The starting design is a nanobody of 121 residues that sits against a largely helical surface of its target, a bacterial DUF433 domain-containing protein. Every structure and every effect on binding described here is computed, not measured.

Target sequence: MATKTLDQHIEVTPGIAGGKPRIAGHRITVQNIVIWHERIGKSVDEIVSEYDLTLADVYAALAYYYDHRSEIDHDIEESKAFIEALRESAPSKLKQKLHEAED

Starting binder sequence: DVQLVESGGGLVQAGGSLRLSCAASGFTSDDSVSYWGRQAPGKGREWVSFIFDYSGVTAYASSVKGRFTISRDNAKNTLYLQMNNLKPEDTALYYCAKFNLKNLDFFLFSWGQGTQVTVSS

This is the structural model for those sequences.
């Protein structure tokens, strides 16, 4: 078995997570890590514990982010725009589900 | 799990039309949503259109509104994107996804691998 290098912590795969950069072996994306740590303020230790990741996974995702900042920031803004459009468009029966899912 | 396979991409001249298909193997539920996104080479990803699978309510990004139409054939469990009046800026890898409103994290969506659309001027 090959020893995992730093760049092997991050994968881009068509058909997984929309082709977004993600933690290898997980569906959790670099974008997820950035939102949780940089925007919400969760510590690296909290993320490791909560999502069953390694410290190396989380630090590699953050390093990847700083190397690809404009790409990842754009993806975050697109996700926000999509969620807002989804909330605005939802039939009234489903708007309650959307509200609950955010919580 | 739901598997999604896109088809219908290709090379087309500006002003032309293409219809993309996204065949799903699996089920739909009353809170299920189907989605088209795209990514041009060297550019950011963007959502294109989505449809609430059972209600049929649709939405479109402003860049495609009036030119693209999303639809579903529930009997064939297939999602479509009719693209009319194509422009070179529509050149991208187009990918479909399906998700449930319970889980809005992108990593929980089912995703296809994508189909390339290239619009020549």
């Amino acid at each position: 078995m090959a020893t995992k290098t730093l760049d092997q912590h991050i994968e881009v795969t068509p058909g997984i997570a929309g082709g977004k950069p993600r933690i290898a072996g997980h569906r959790i994306t670099v974008q997820n890590i950035v939102i949780w740590h940089e925007r919400i303020g969760k510590s690296v230790d909290e993320i490791v514990s909560e999502y069953d990741l390694t410290l190396a996974d989380v630090y590699a995702a953050l390093a990847y982010y700083y190397d690809h900042r404009s790409e990842i920031d754009h993806d975050i803004e697109e996700s926000k725009a999509f969620i807002e459009a989804l909330r605005e468009s939802a039939p009234s029966k489903l708007k309650q589900k959307l509200h609950e899912a955010e919580d | 799990d739901v598997q999604l396979v896109e088809s219908g991409g290709g090379l087309v001249q500006a002003g032309g039309s293409l219809r993309l298909s996204c065949a799903a193997s699996g089920f739909t539920s009353d809170d299920s949503v189907s989605y088209w996104g795209r990514q041009a080479p060297g550019k950011g990803r963007e959502w294109v259109s989505f449809i609430f699978d059972y209600s049929g309510v649709t939405a479109y990004a402003s860049s495609v509104k009036g030119r693209f139409t999303i639809s579903r054939d529930n009997a064939k469990n297939t999602l479509y994107l009719q693209m009319n009046n194509l422009k070179p800026e529509d050149t991208a890898l187009y990918y479909c996804a399906k998700f449930n409103l319970k889980n809005l994290d992108f990593f929980l969506f089912s995703w296809g691998q994508g189909t390339q659309v290239t619009v020549s001027s």

Residues are numbered sequentially along each chain, not by an antibody scheme. The binder's Phe50 and Phe52 in CDR2, with Phe99, Leu101 and Leu104 in CDR3, cover a mostly hydrophobic stretch of the target from Phe82 to Leu98. In CDR1, Asp30 and Asp31 form salt bridges with target Lys93 and Lys97. Binder Phe106 and Phe107 reach a more polar region around target Lys20, Arg27 and Asn32, and several framework residues add contacts.

Each variant is made from, and compared with, the best design so far, called the baseline.

## Variant 1

What do the replacements F99Y and L104K do to the starting design?

Result: Predicted binding is weaker. Binder Tyr99 keeps the contacts with target Phe82 and Leu86 and adds Ile83. However, Lys104 finds no stable partner where leucine lay against target Ile83, Leu86 and Leu98, suggesting that a charge suits this hydrophobic patch poorly.

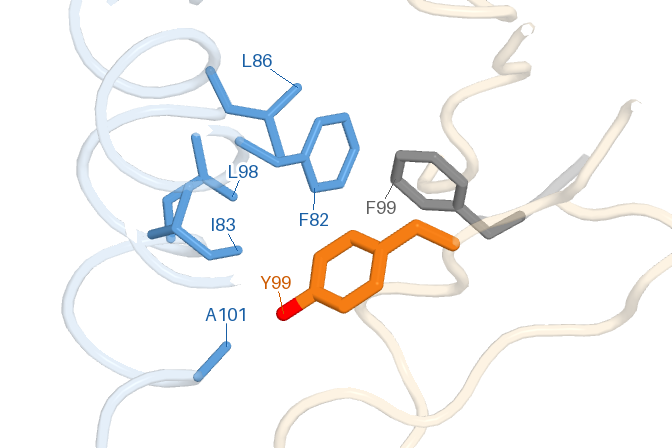
F99Y is shown near target Phe82, Ile83 and Leu86, with the old side chain gray, the new one orange and target residues blue. These views use one predicted model apiece and draw its polar contacts as dashes; the discussion ignores those that don't recur across predictions.

## Variant 2

How does the binder fare with F99L and L108R?

Result: The pair is predicted to be severely damaging, and the binder can no longer be placed reliably. Leucine removes the ring that meets target Phe82 and Leu86, while the new arginine may be repelled by target Arg27, which binder Leu108 only grazes.

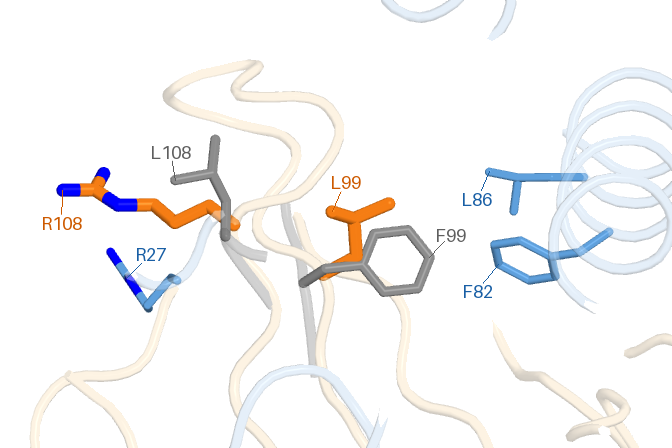
F99L and L108R are overlaid on the baseline pose beside target Arg27, Phe82 and Leu86.

## Variant 3

What follows from D31E with F50M?

Result: These replacements are predicted to destabilize the complex greatly, leaving no dependable binding arrangement. Glutamate keeps the charge facing target Lys97 but lengthens its reach. Flexible methionine may cover target Phe82, Ala85, Leu86 and Ser89 less well than a flat ring.

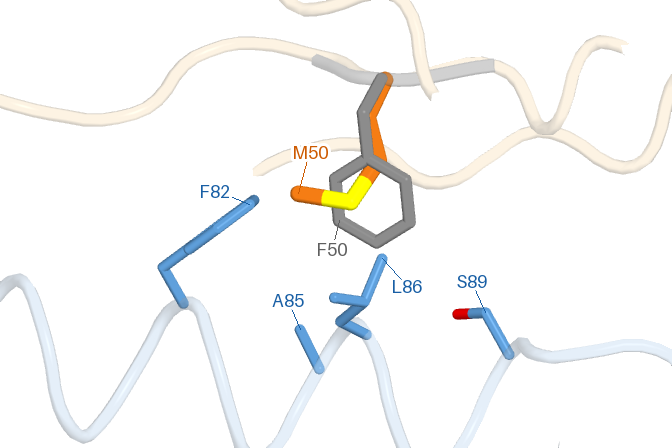
F50M is superimposed on the baseline pose with target Phe82, Ala85, Leu86 and Ser89.

## Variant 4

What happens when D31R, F52M and F106R come together?

Result: Predicted binding is far weaker, and the binder's position becomes uncertain. The arginines replace residues that touch target Lys97 and Lys20, so repulsion is plausible. The binder also gives up the Phe52 ring, which spans target residues from Leu86 to Leu94.

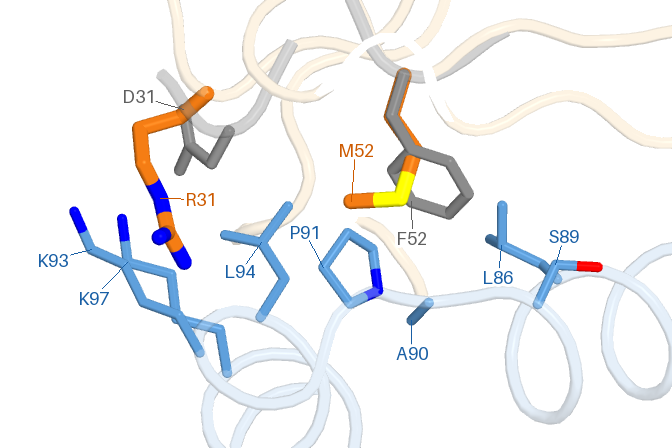
F52M and D31R appear on the baseline pose near target Leu86, Pro91, Leu94 and Lys97.

## Variant 5

Do F52L and S55F help or hurt?

Result: They are expected to hurt. Binder Leu52 keeps target Leu86 but loses Ser89, Ala90, Pro91 and Leu94. Phe55 reaches target Pro91 and Leu94, where serine only brushed Pro91, yet the relocated ring apparently does not make up the loss.

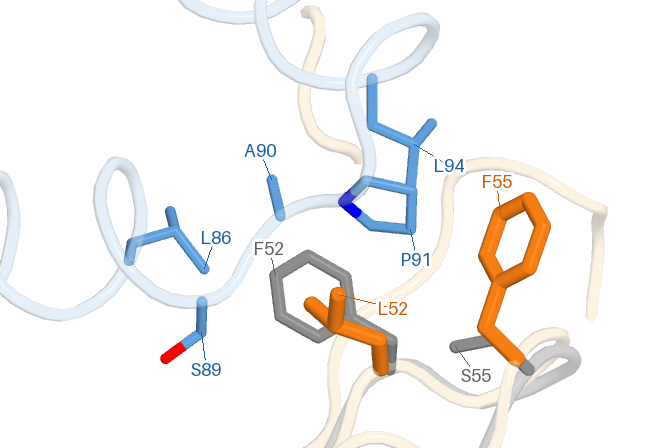
F52L and S55F are shown with target Leu86, Ser89, Pro91 and Leu94.

## Variant 6

What is the effect of D30N plus F99M?

Result: The combination is predicted to be harmful. Neutral Asn30 loses the salt bridge to target Lys93, and Met99 touches target Phe82 but no longer Leu86. Binder Leu104 also slips off that leucine, so both charge pairing and packing may contribute.

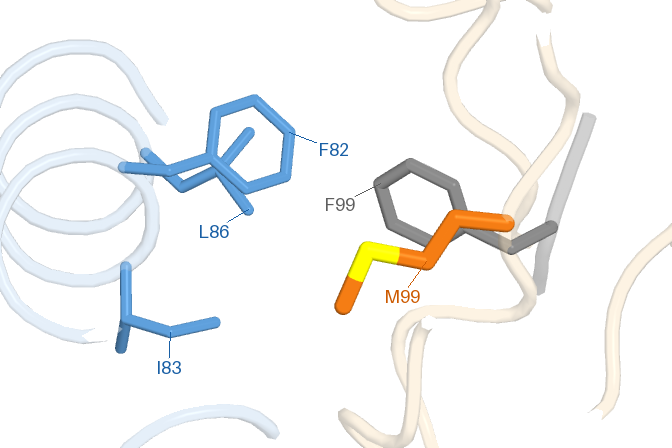
F99M is shown beside target Phe82, Ile83 and Leu86.

## Variant 7

How does the complex respond to D31N and F50T?

Result: A large destabilization is predicted, with no trustworthy placement of the binder. Asparagine cannot form the salt bridge to target Lys97, and threonine is probably too small and polar to cover the helix around target Phe82 and Leu86.

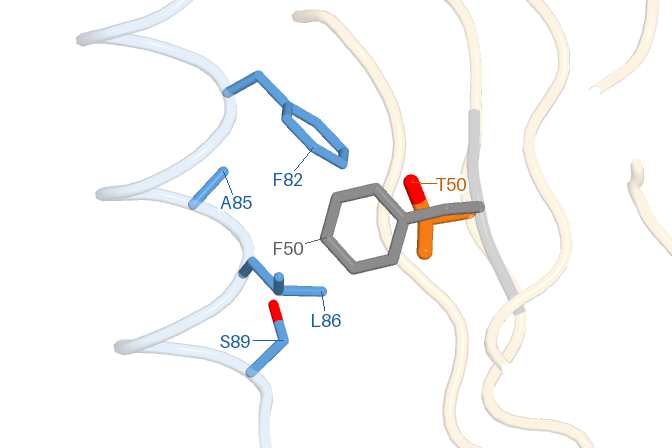
F50T is overlaid on the baseline pose against target Phe82, Ala85, Leu86 and Ser89.

## Variant 8

What comes of two leucines in CDR2, F50L and F52L?

Result: Predicted binding is much weaker, and no clear binding mode emerges. The original rings together cover the target from Phe82 to Leu94. Leucine is also hydrophobic, so their size and flat shape seem to matter.

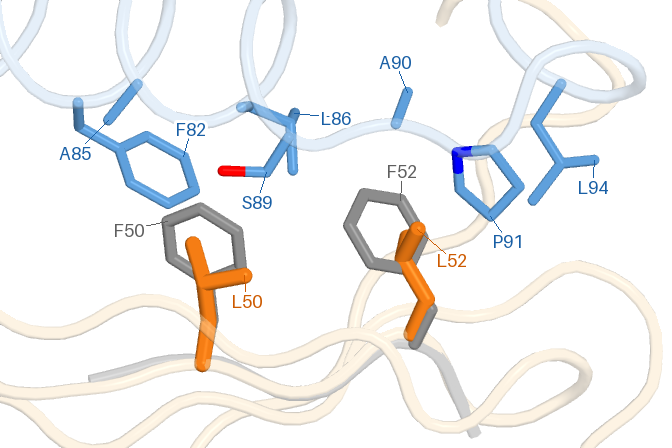
F50L and F52L are set on the baseline pose near target Phe82, Leu86, Pro91 and Leu94.

## Variant 9

Where do D31W, F99H and F107Y leave the design?

Result: The set is predicted to be very damaging, and the interface cannot be modelled with confidence. It removes the charge paired with target Lys97, puts a more polar ring by target Phe82 and Leu86, and adds a hydroxyl near target Ile28 and Asn32. Their separate effects are unknown.

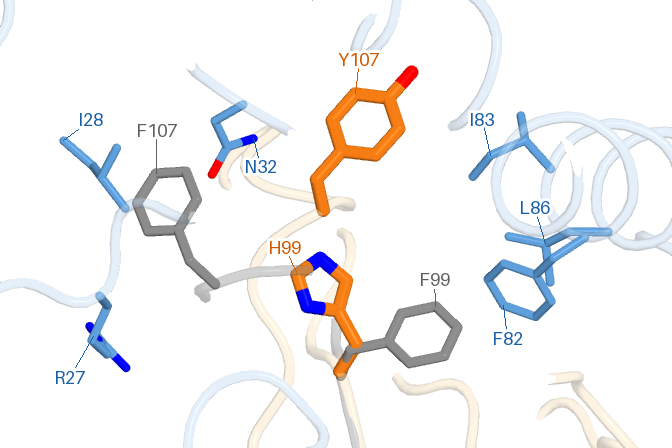
F107Y and F99H appear on the baseline pose with target Arg27, Asn32, Phe82 and Leu86.

## Variant 10

How do D31A and L104Y compare with the baseline?

Result: They are predicted to destabilize the complex. Ala31 loses the salt bridge to target Lys97. Tyr104 touches target Leu98 and Ala101 but leaves Ile83 and Leu86, perhaps because its ring does not fit where leucine sits.

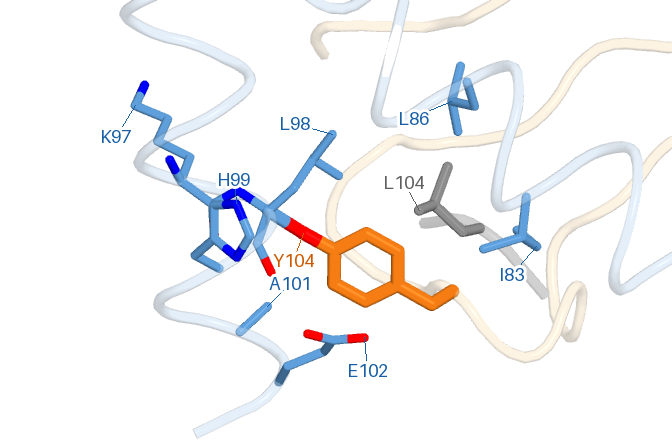
L104Y is shown among target Ile83, Leu86, Leu98 and Ala101.

## Variant 11

Is predicted binding stronger or weaker with Y35K and F50Y?

Result: Predicted binding is weaker. Lys35 stays on target Phe82 and gains a salt bridge to Glu78. Tyr50 keeps the ring's packing and adds hydrogen bonds to target Ser89 and the backbone of Ala85 and Leu86. Some peripheral packing is lost, but the contacts do not readily explain the outcome.

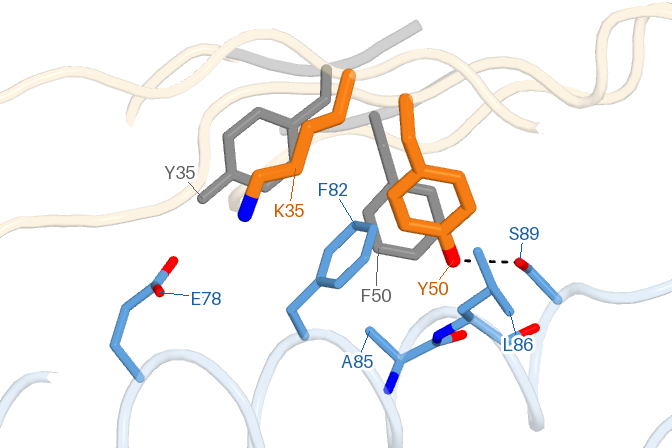
F50Y and Y35K are shown with target Glu78, Phe82, Ala85, Leu86 and Ser89.

## Variant 12

What do D30I, F50L and F52I do together?

Result: They are expected to hurt badly, and the binder has no well-defined placement. As in variant 8, aliphatic side chains replace both rings over target Leu86 and Ser89, probably reducing coverage. The charge that pairs with target Lys93 is also gone.

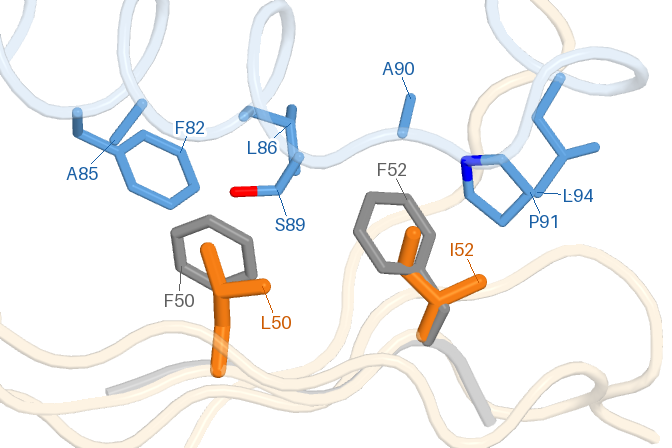
F52I and F50L are superimposed on the baseline pose near target Phe82, Leu86, Ser89 and Leu94.

## Variant 13

What changes with V57E and L108Q?

Result: The pair is predicted to be highly harmful, leaving the binding geometry unresolved. Binder Val57 only skims target Ser89 and Pro91, and binder Leu108 hardly meets target Arg27. Such light contacts do not account for so large an effect.

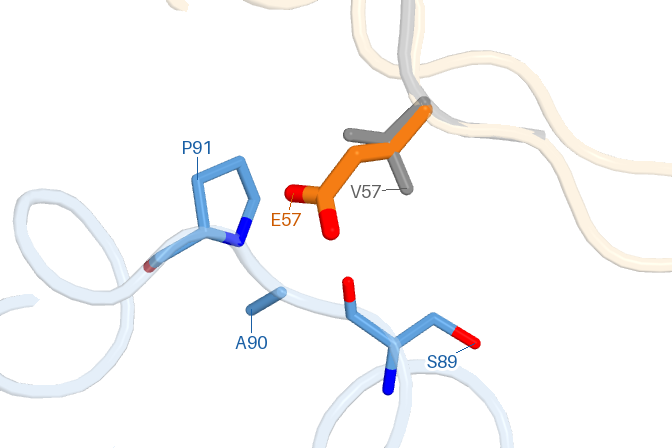
V57E is overlaid on the baseline pose beside target Ser89, Ala90 and Pro91.

## Variant 14

How does the design fare with V57P, L101I and F106D?

Result: The set is predicted to stabilize the complex. Pro57 rests against target Pro91, which valine only grazed. Ile101 keeps target Leu94 and Leu98 while trading Leu86 for Lys97. Asp106 exchanges phenylalanine's packing against target Lys20, Ser79 and Phe82 for a salt bridge to Lys20 and a hydrogen bond to Asn32.

A carboxylate plausibly suits these polar neighbours better than a ring, although no single replacement can take the credit. All three carry forward into the new baseline.

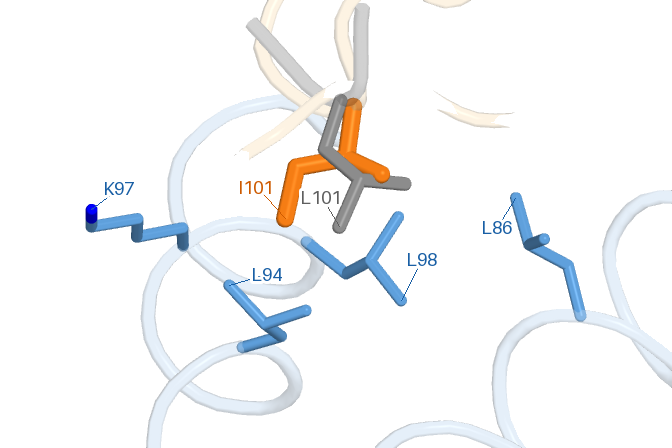
L101I is shown with target Leu86, Leu94, Lys97 and Leu98.

## Variant 15

What do D31L, F52Y and L104G do to this baseline?

Result: Predicted binding is far weaker. Tyr52 retains most of the ring's contacts and adds a hydrogen bond to the backbone of target Leu86. Leu31, however, loses the salt bridge to target Lys97, and Gly104 has no side chain to fill the space by target Ile83, Leu98 and Ala101. These losses seem the likelier causes.

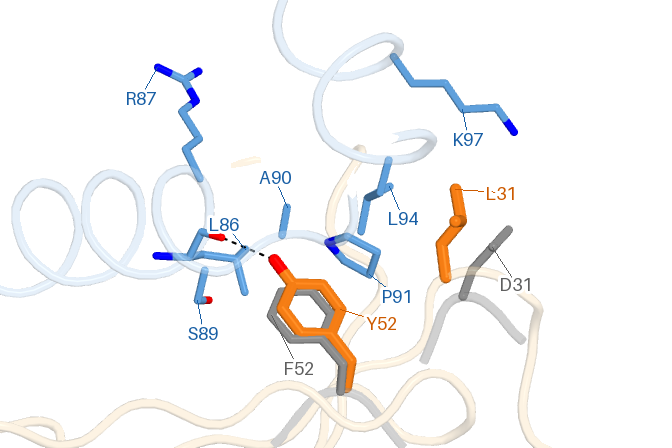
F52Y and D31L are shown near target Leu86, Ser89, Leu94 and Lys97.

## Variant 16

What is the outcome of S55E with F109Y?

Result: The pair is predicted to be tolerated, with essentially no change. Glu55 lies against target Pro91, Lys93 and Leu94, where serine made only glancing contact. Tyr109 keeps target Phe82 and shows a backbone hydrogen bond to Arg27. The added contacts bring no evident benefit, and neither replacement is kept.

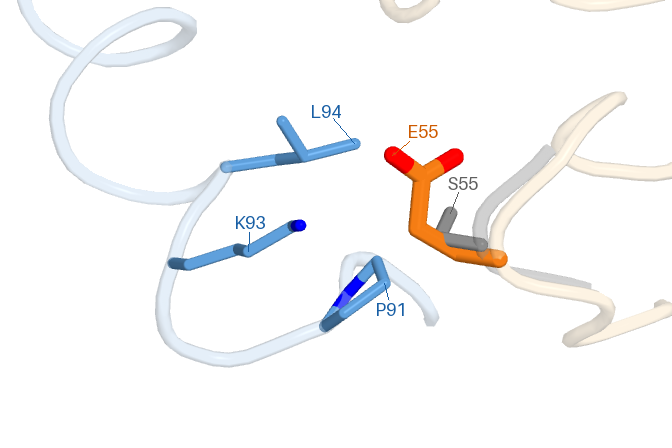
S55E is shown beside target Pro91, Lys93 and Leu94.

## Variant 17

Do S55N and F107S help or hurt?

Result: They are predicted to be advantageous. Asn55 makes no lasting contact, and serine made little. Ser107 gives up the ring's packing against target Arg27, Ile28, Asn32 and Trp36 for a backbone hydrogen bond to Arg27 and a hydrogen bond to Asn32.

Nearby, binder Asp105 and Asp106 gain hydrogen bonds to target Asn32 and Ser79, respectively. A small polar residue may let the loop settle against this surface. Both replacements join the baseline.

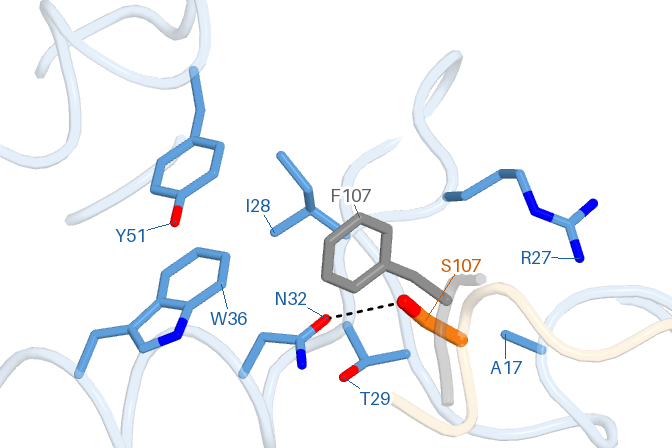
F107S is shown among target Arg27, Ile28, Asn32 and Trp36.

## Variant 18

What follows from Y35N, Y54W and L104F?

Result: They are predicted to destabilize the complex severely, and no reliable arrangement is found. Asn35 removes a ring from target Phe82, while Phe104 may crowd the space by target Ile83, Leu98 and Ala101. Binder Tyr54 has no persistent contact, so its replacement is hard to interpret.

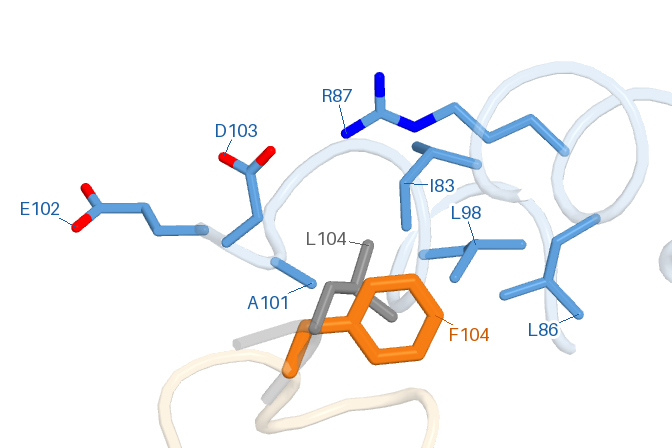
L104F is set on the baseline pose near target Ile83, Leu98, Ala101 and Glu102.

## Variant 19

How does the complex respond to L104I and S107M?

Result: This pair is expected to hurt greatly. Ile104 keeps target Ile83 but shifts from Leu98 and Ala101 to Phe82 and Leu86, losing a backbone hydrogen bond with target Glu102. Met107 makes only faint contacts in place of serine's hydrogen bonds. Binder Asp105 and Asp106 also lose their links to target Asn32, Lys20 and Ser79, suggesting that the loop is disturbed as a unit.

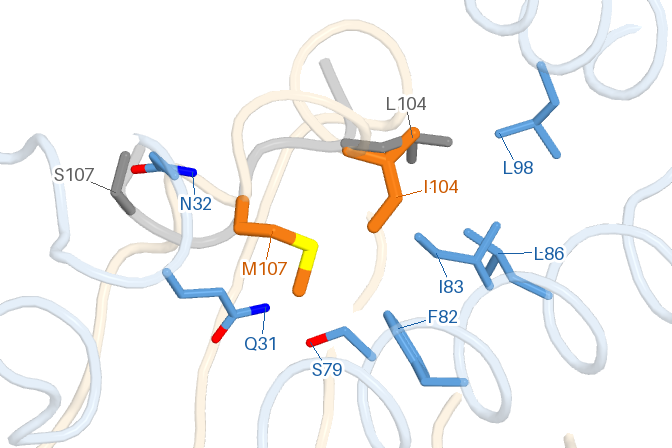
L104I and S107M are shown with target Asn32, Ser79, Phe82, Ile83 and Leu98.

## The best design

The best design is variant 17, which carries S55N, V57P, L101I, F106D and F107S. Its predicted binding is far stronger than that of the starting design, and its interface is modelled with confidence.

Final binder sequence: DVQLVESGGGLVQAGGSLRLSCAASGFTSDDSVSYWGRQAPGKGREWVSFIFDYNGPTAYASSVKGRFTISRDNAKNTLYLQMNNLKPEDTALYYCAKFNIKNLDDSLFSWGQGTQVTVSS

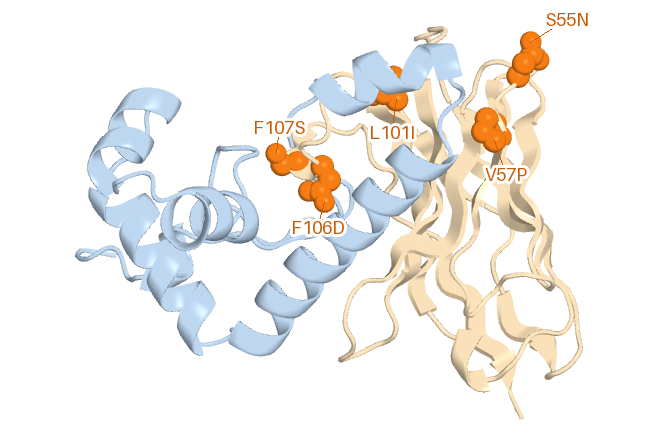
The whole final complex is shown with the target pale blue, the binder pale orange and the side chains that differ from the start as orange spheres.

## What this target wants

Every variant combines replacements, so preferences at single positions are inferences. Over the target's hydrophobic stretch from Phe82 to Leu98, the predictions favor phenylalanine at binder positions 50, 52 and 99, with Ile101 and Leu104 alongside and Pro57 against target Pro91. Binder Val33, Tyr35, Trp47 and Phe109 complete the packing around target Phe82 and Leu86.

Around target Lys20, Arg27, Asn32 and Ser79, they favor short acidic or polar side chains, as in binder Asp105, Asp106 and Ser107. The best design also retains salt bridges from binder Asp31 to target Lys97 and from binder Arg45, which is never varied, to target Glu71 and Asp75.

The predictions argue against shrinking the central rings or making them more polar, replacing binder Asp31 or Leu104 even conservatively, and putting a positive charge at binder position 106 or a bulky hydrophobic residue at 107. Overall, they favor a binder that keeps its aromatic core over the hydrophobic helix and meets the neighbouring polar surface with small hydrogen-bonding residues.